Interviewer: A phenylalanine in a surface loop marks this site on a Transposase IS200-like domain-containing protein from Pseudomonadota.

The target is: MTNYRDNRVPGGTFFFTVRLLDRDSTLLTDHFSAFGEAMRQARVRKPFHVDAWVVLPDHAHAIWTLPPGDHDCASRWRAVKIAFSKALHKACLPGGAKAKGDAGTGDGTIWERHYRDYRVGDDEEYSSLIDYVHSNPMRHGFCQHPAEWPWSSLHRFVAAGFTPPARPLAPPPWMRPANQPTRKIRRQTTF

The starting nanobody is: QVQLVETGGGLVQPGGSLRLSCAASGFTLSPAPMGWARQVPGKGLEWVSYIALLGSTDYQSSVKGRFTISRDNAKSTVYLQMNSLKPEDTAVYYCARVRYRFTDSGTTLRADYWGQGTQVTVSS

A model of the two together, with the target as the first chain:
């Protein structure tokens, strides 16, 4: 088991999944820079450490460590989601949402309303969840090796000397069944 | 409705060239492997080539060196450049989106979207 934890930031460590409503969307990877900027803005307003992350076309996984005495994941994710949606709207892109000052706009939301969160309990679980985060694009069939996925914290870990997971990790039991965002059944053509 | 649309087929003489294109209709092409397959008259469907997100490629042996698959992620488009065409290349060519499947015995590819196909005919 790889031990990824060097320095512990008190305040709790949490695993998250956030999803777009449209399971066929590619907005998160298409507009990755806007998502990164939304994250940067959120961290300026309310600090937190981003331990690991991966961005898929329609959802993202992250591991955050919050400051001592702070457990407010919800306001941080709300800020990220609003900033991303606003950036898409300002660029006149599909799926954008108006944040402030939009009288009468429907929800405009592209986001599933709730996020999934889990408090990480010990170092073994922490290491397993990092491997799950980094192997997730393989689990969805996007790549054979985690280093082939550009939108991942894996690259910093490899640069720091950690070995990437060789196979996709199964979701932990507490994540089932809400963890299957992209199961598709297609009619086979009879060519 | 979401579709993959192939263009660029047609009639060409032996030794000629064609460039097939495949674009998504109604959505942006996801960052996934893409491939080409063909249905040769009187035979079943056979794979031709695939390309991974970052550009790694593979080809059926009968087309290696003659066909080149490429992708333009900004345009959500995949291409098949077919050079030195032979009569046995005559087929309906299909674009496909594929996924890696990890099993206990190894990794395989499966198509989860198919296009409508474009006819390529190589004849004198």
């Amino acid at each position: 088991m790889t031990n990824y934890r060097d320095n512990r930031v008190p305040g709790g460590t949490f695993f998250f999944t956030v999803r777009l409503l449209d399971r066929d969307s590619t907005l998160l990877t298409d507009h990755f820079s806007a998502f990164g900027e939304a994250m940067r803005q959120a961290r300026v307003r309310k600090p937190f450490h981003v331990d690991a992350w991966v961005v898929l076309p329609d959802h993202a996984h992250a591991i955050w460590t919050l400051p001592p005495g702070d457990h407010d994941c919800a306001s941080r994710w709300r800020a990220v989601k609003i900033a991303f949606s606003k950036a898409l709207h300002k660029a006149c892109l599909p799926g954008g949402a108006k944040a402030k000052g939009d009288a009468g706009t429907g929800d405009g939301t592209i986001w599933e309303r709730h996020y999934r969160d889990y408090r990480v309990g010990d170092d073994e679980e922490y290491s397993s969840l990092i491997d799950y985060v980094h192997s997730n694009p393989m689990r969805h069939g996007f790549c054979q090796h985690p280093a082939e996925w550009p939108w991942s914290s894996l690259h910093r870990f490899v640069a720091a000397g950690f070995t990437p997971p060789a196979r996709p990790l199964a979701p932990p039991p507490w994540m089932r069944p809400a963890n299957q965002p992209t199961r598709k059944i297609r009619r086979q053509t009879t060519f | 409705q979401v579709q993959l649309v192939e263009t660029g087929g047609g009639l060409v003489q032996p030794g000629g060239s064609l460039r097939l294109s495949c674009a998504a209709s109604g959505f942006t092409l996801s960052p996934a492997p893409m491939g080409w397959a063909r249905q040769v008259p009187g035979k079943g469907l056979e794979w031709v080539s695939y390309i991974a997100l970052l550009g790694s490629t593979d080809y059926q042996s009968s087309v290696k060196g003659r066909f080149t698959i490429s992708r333009d992620n900004a345009k959500s488009t995949v291409y098949l450049q077919m050079n030195s065409l032979k009569p046995e290349d005559t087929a309906v060519y299909y674009c496909a989106r594929v996924r890696y499947r990890f099993t206990d015995s190894g990794t395989t590819l499966r198509a989860d979207y198919w296009g409508q196909g474009t006819q390529v005919t190589v004849s004198s």

What kind of evidence do we have?

Designer: Every structure is a model, and every binding outcome is computed from those models rather than measured. Numbering is sequential along each chain, with no antibody scheme.

Interviewer: What does T28Y+P31D+Y100R do to the interaction?

Designer: Binder Thr28 touches target Asp30, Pro31 meets target Pro57, Trp149 and Trp151, and Tyr100 lies along the target's Gly141 to Gln144 loop. Replacing them loosens the predicted interaction greatly. No reliable pose emerges; charges may suit these largely nonpolar contacts poorly, but no single replacement can be blamed.

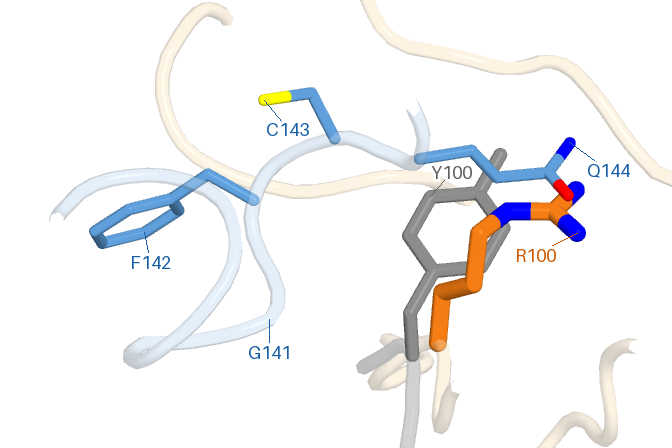
Y100R, overlaid on the earlier pose by target Gly141 to Gln144, has the old side chain gray, the new orange and target residues blue. Each close-up shows one of several predicted models, with close polar atoms joined by dashes; the discussion ignores those that don't recur across predictions.

Interviewer: Does R99K outperform the running best, still the starting design?

Designer: Binder Arg99 hydrogen-bonds to the target's His140 backbone and rests on Gly141 and Phe142, near the like charge of Lys184. Lysine is predicted to underperform. Its placement is uncertain, but arginine's broad, flat tip may fit this loop better.

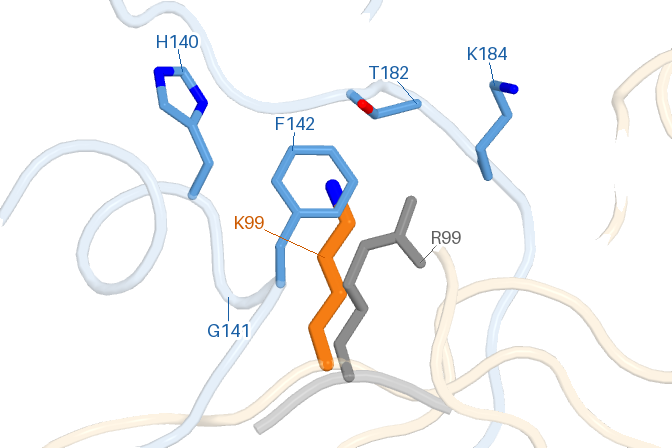
R99K is shown with target His140, Gly141, Phe142 and Lys184.

Interviewer: Would T28S+Y100F+A111L be a gain or a loss?

Designer: Binder Thr28 and Tyr100 meet target Asp30 and the Gly141 loop, while Ala111 grazes target Gln188. It is a predicted gain and becomes the running best. Ser28 hydrogen-bonds to target Asp30 and touches Thr26, and Phe100 keeps tyrosine's contacts. Leu111 leans on target Phe191, while binder Leu111 and Leu109 pair their backbones with target Thr189 and Phe191. That strand pairing plausibly helps, though the replacements arrive together.

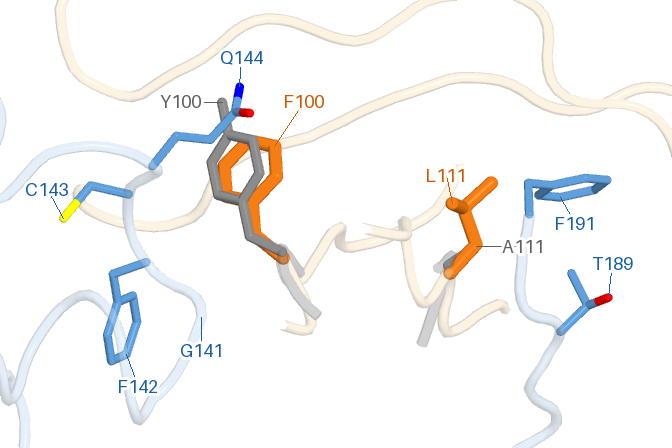
Y100F and A111L are shown with target Gly141 to Gln144, Thr189 and Phe191.

Interviewer: Binder Phe102 sits against target Met138, Gln144 and Pro168. What does F102H do?

Designer: It loosens the modelled interaction sharply, leaving no dependable pose. Histidine's more polar ring probably suits the methionine and proline surface poorly.

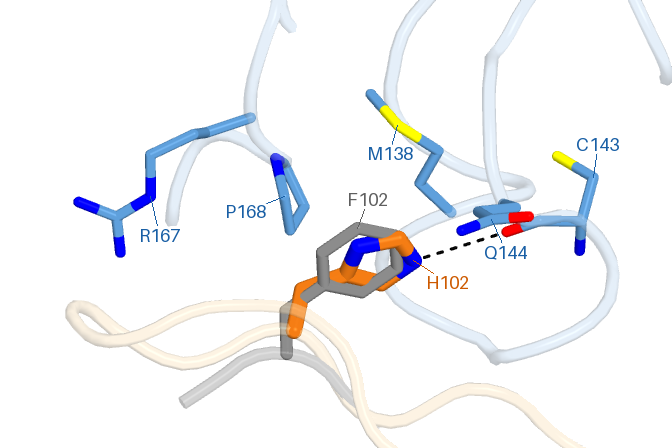
F102H is shown with target Met138, Gln144 and Pro168.

Interviewer: Is it correct that P31E+L54V+L109A outperforms the running best?

Designer: Binder Pro31 touches target Pro57 and Trp149, Leu54 touches target Glu148, and Leu109 bonds to the backbone of target Phe191. The candidate is predicted to underperform badly. With no trustworthy pose, a carboxylate beside tryptophan is only one possible cause.

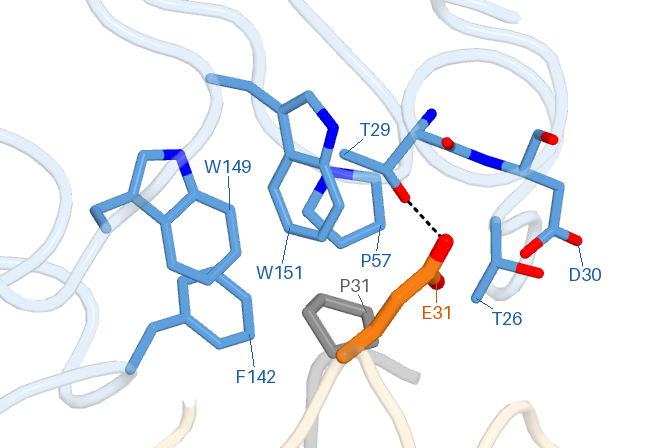
P31E is shown with target Pro57, Trp149 and Trp151.

Interviewer: Binder Ser56 has no steady target contact. Is S56R a gain or a loss?

Designer: A predicted gain, and it is carried forward. Arg56 forms a salt bridge with target Glu148 and a hydrogen bond to Gln144. Its length and positive charge apparently engage partners that serine cannot reach.

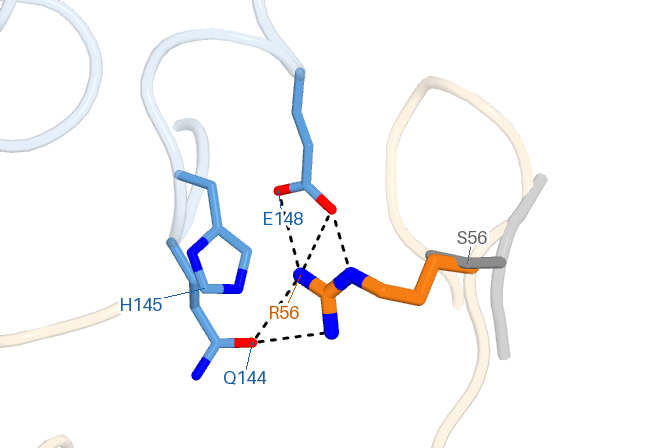
S56R is shown with target Gln144, His145 and Glu148.

Interviewer: Say what P33M+F100V+D104Q does to the interaction.

Designer: Binder Pro33 and Phe100 both contact target Phe142, and Asp104 skims target Arg167. Nothing notable follows; the predicted interaction holds, and the running best stays. Met33 and Gln104 only brush the target. Val100 loses target Phe142 and Cys143 but keeps its backbone bond to Gly141. New contacts elsewhere, including binder Pro31 on target Trp151, may compensate.

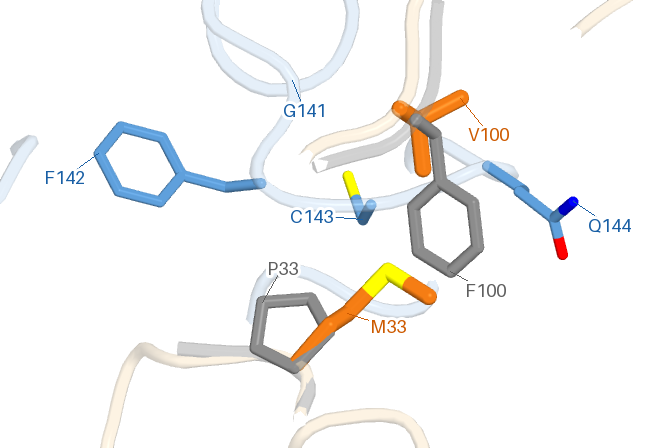
F100V and P33M are shown with target Gly141 to Gln144.

Interviewer: Does R99K+F102Y+D112N beat the running best?

Designer: Binder Arg99 rests on target Gly141 and Phe142, Phe102 covers the target's Met138 patch, and Asp112 hydrogen-bonds to target Gln188. The prediction is that it underperforms. Tyr102 adds a hydrogen bond to the target's Cys143 backbone, but Lys99 and Asn112 keep only glancing contacts. Those losses may outweigh it, consistent with R99K alone.

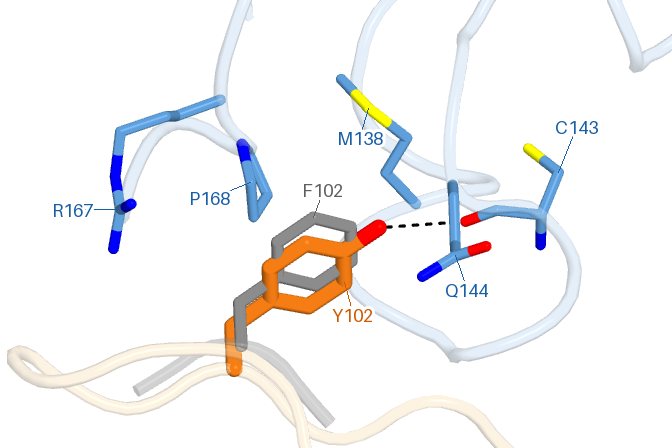
F102Y is shown with target Met138, Cys143 and Pro168.

Interviewer: Would L53V+L111F+Y113V be a gain or a loss?

Designer: Binder Leu53 lies on target Trp149, Pro150 and Trp151, Leu111 on target Phe191, and Tyr113 on target Arg187 and Gln188. This is a large predicted gain and the new running best. Val53 and Phe111 keep the same partners, while Val113 loses a backbone bond to Arg187. Binder Pro31, Leu45 and Leu54 gain contacts with target Trp151, Phe191 and Pro150, respectively. Both aromatic patches may seat better, but the credit cannot be divided.

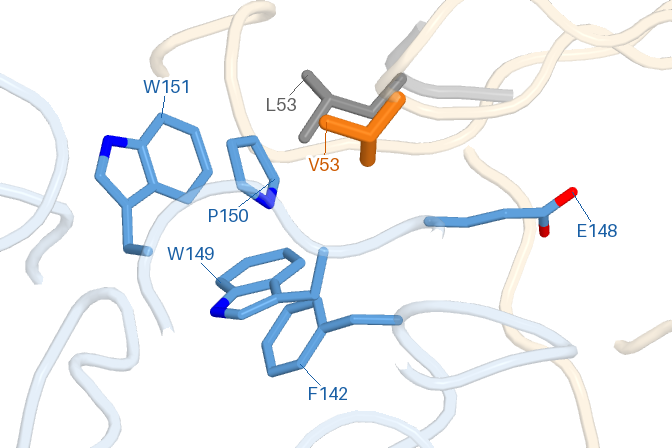
L53V is shown with target Trp149, Pro150 and Trp151.

Interviewer: What does F102Y+R110Q+F111A do?

Designer: Binder Phe102 occupies the Met138 patch, Arg110 hydrogen-bonds to target Gln188, and Phe111 engages target Thr189 and Phe191. The computed interaction loosens greatly. Tyr102 finds hydrogen bonds to the target backbone, but Gln110 and Ala111 hardly reach the target, and the backbone pairing at binder positions 109 and 111 disappears. Losing that pairing is a likely cause.

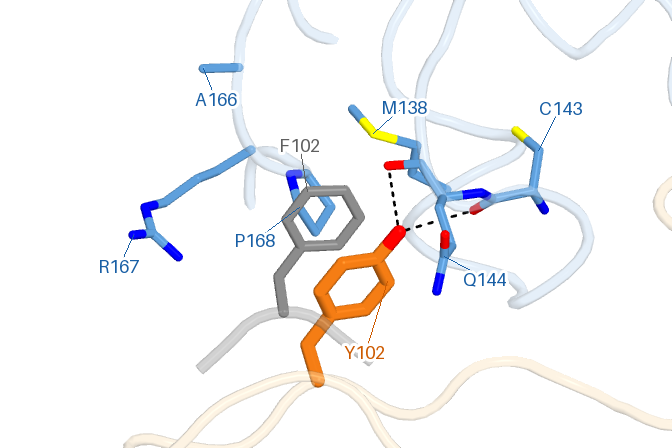
F102Y is shown with target Met138, Cys143, Gln144 and Pro168.

Interviewer: Does V53I+R99L+F100H outperform the running best?

Designer: Binder Val53 meets the target's tryptophan pair, while Arg99 and Phe100 line its Gly141 loop. The candidate falls far short in predicted binding. It has no credible pose, so contacts cannot explain the result.

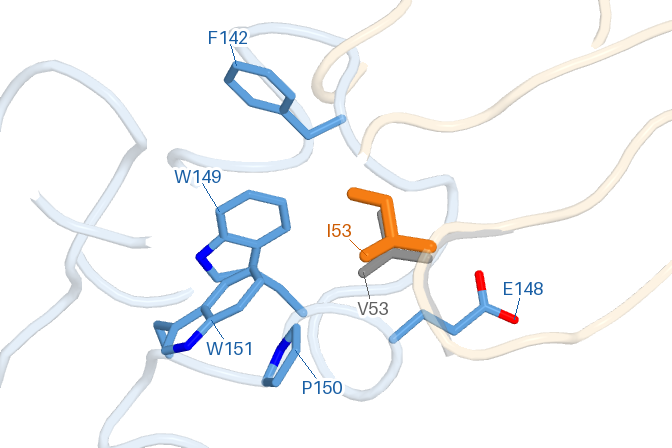
V53I is overlaid on the earlier pose beside target Trp149, Pro150 and Trp151.

Interviewer: Binder Phe102 currently contacts target Met138, Gln144, Arg167 and Pro168. Is F102S a gain or a loss?

Designer: A predicted loss. Serine retains only Pro168, and binder Thr103 loses its backbone hydrogen bond to target Arg167. A new salt bridge from binder Asp104 to that arginine apparently cannot make up for the missing nonpolar ring.

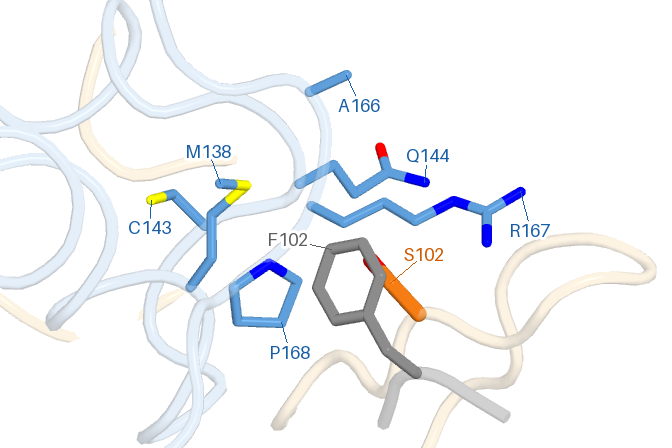
F102S is shown with target Met138, Gln144, Arg167 and Pro168.

Interviewer: Binder Phe100 runs along target Gly141 to Gln144. What does F100Y do?

Designer: It loosens the predicted interaction. The contacts are unchanged, so they do not explain why, though the hydroxyl may be costly to shield from water. This suggests Y100F contributes to the earlier combined gain.

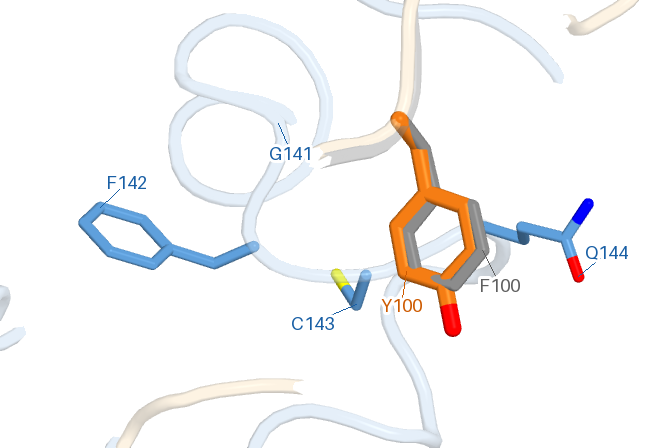
F100Y is shown with target Gly141 to Gln144.

Interviewer: Is S28K+Y50T+R97I better than the running best?

Designer: Binder Ser28 and Tyr50 hydrogen-bond to target Asp30 and Gln144, respectively, and Arg97 sits near the like charge of target Arg186. The candidate is expected to underperform. Lys28 merely touches Asp30, while Thr50 and Ile97 have no stable contact. The lost hydrogen bonds may cost more than relieving the repulsion returns.

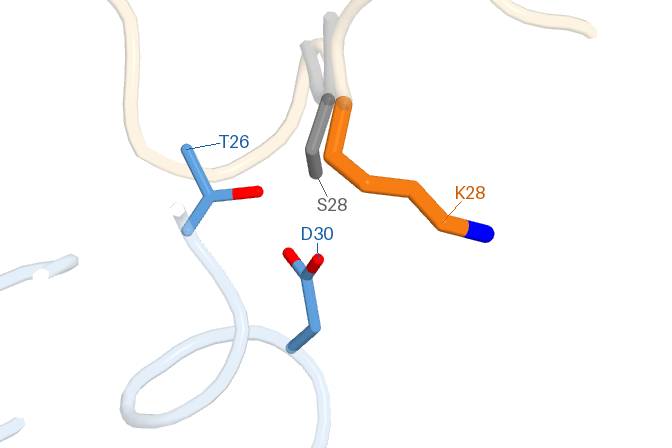
S28K is shown with target Thr26 and Asp30.

Interviewer: Would F100L, replacing the binder's ring along the Gly141 loop, be a gain or a loss?

Designer: A computed loss. Leu100 keeps the backbone bond but leaves target Phe142, and binder Tyr50 and Thr107 let go of target Gln144. The valine candidate also loses Phe142 yet holds level, so the changes around Gln144 may matter more, although valine's companion replacements blur the comparison.

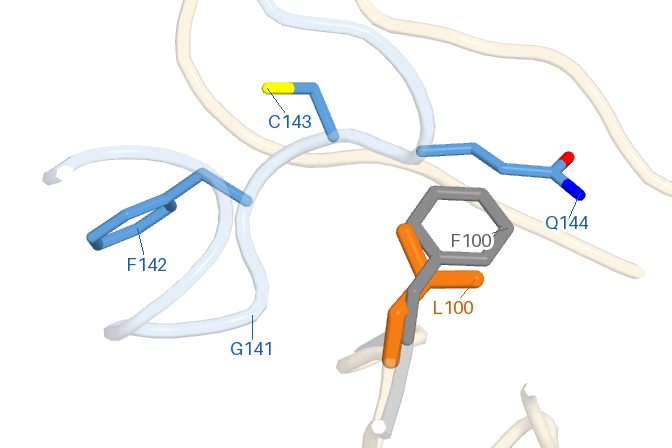
F100L is shown with target Gly141 to Gln144.

Interviewer: Say what P31Y+F111E+D112T does.

Designer: Binder Pro31 nestles among target Thr26, Pro57, Trp149 and Trp151, while Phe111 and Asp112 hold the target's C-terminal segment. The predicted interaction loosens severely. Tyr31 keeps proline's partners and adds target Phe142, but binder Ser28 loses its contacts, and Glu111 and Thr112 disengage. Crowding near position 31 and release of the strand could both contribute.

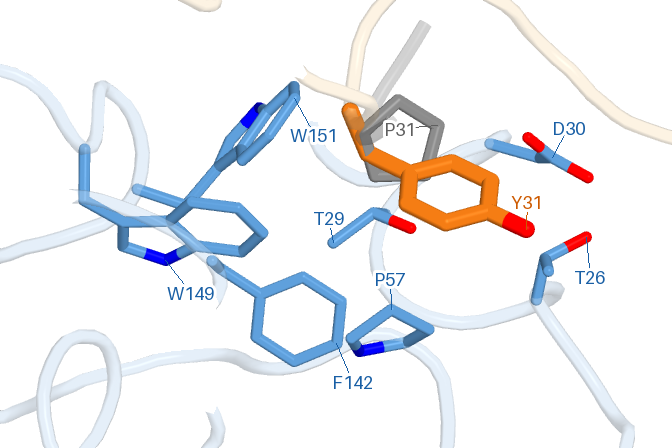
P31Y is shown with target Thr26, Pro57, Phe142, Trp149 and Trp151.

Interviewer: Which candidate ranks highest overall?

Designer: The one carrying T28S+L53V+S56R+Y100F+A111F+Y113V relative to the start. Its predicted binding is far better, and its interface is confidently modelled.

Its sequence is: QVQLVETGGGLVQPGGSLRLSCAASGFSLSPAPMGWARQVPGKGLEWVSYIAVLGRTDYQSSVKGRFTISRDNAKSTVYLQMNSLKPEDTAVYYCARVRFRFTDSGTTLRFDVWGQGTQVTVSS

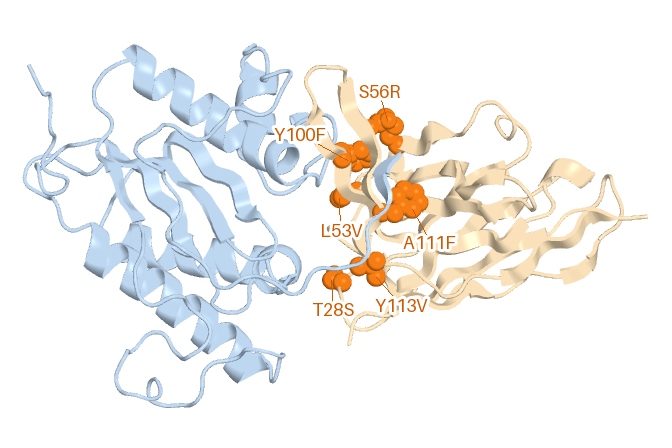
The final complex shows the target pale blue, the binder pale orange and side chains differing from the start as orange spheres.

Interviewer: What does this target want from a binder?

Designer: The predictions favor nonpolar packing around the target's Gly141 loop, with binder Phe100 along it, Arg99 against it and Phe102 on target Met138 and Pro168. They favor compact binder residues, Pro31 and Val53, on the tryptophan pair, and a large hydrophobic residue at 111 on target Phe191, with backbone pairing along that strand, although this evidence comes from combined replacements. Among polar contacts, they favor binder Arg56 reaching target Glu148 and Gln144 and, less certainly, hydrogen bonds from binder Ser28 and Tyr50.

On the binder, they disfavor histidine or serine at 102, tyrosine or leucine at 100, and lysine at 99. Combinations that put an acidic or bulky residue at 31, or a small or acidic one at 111, also fare poorly.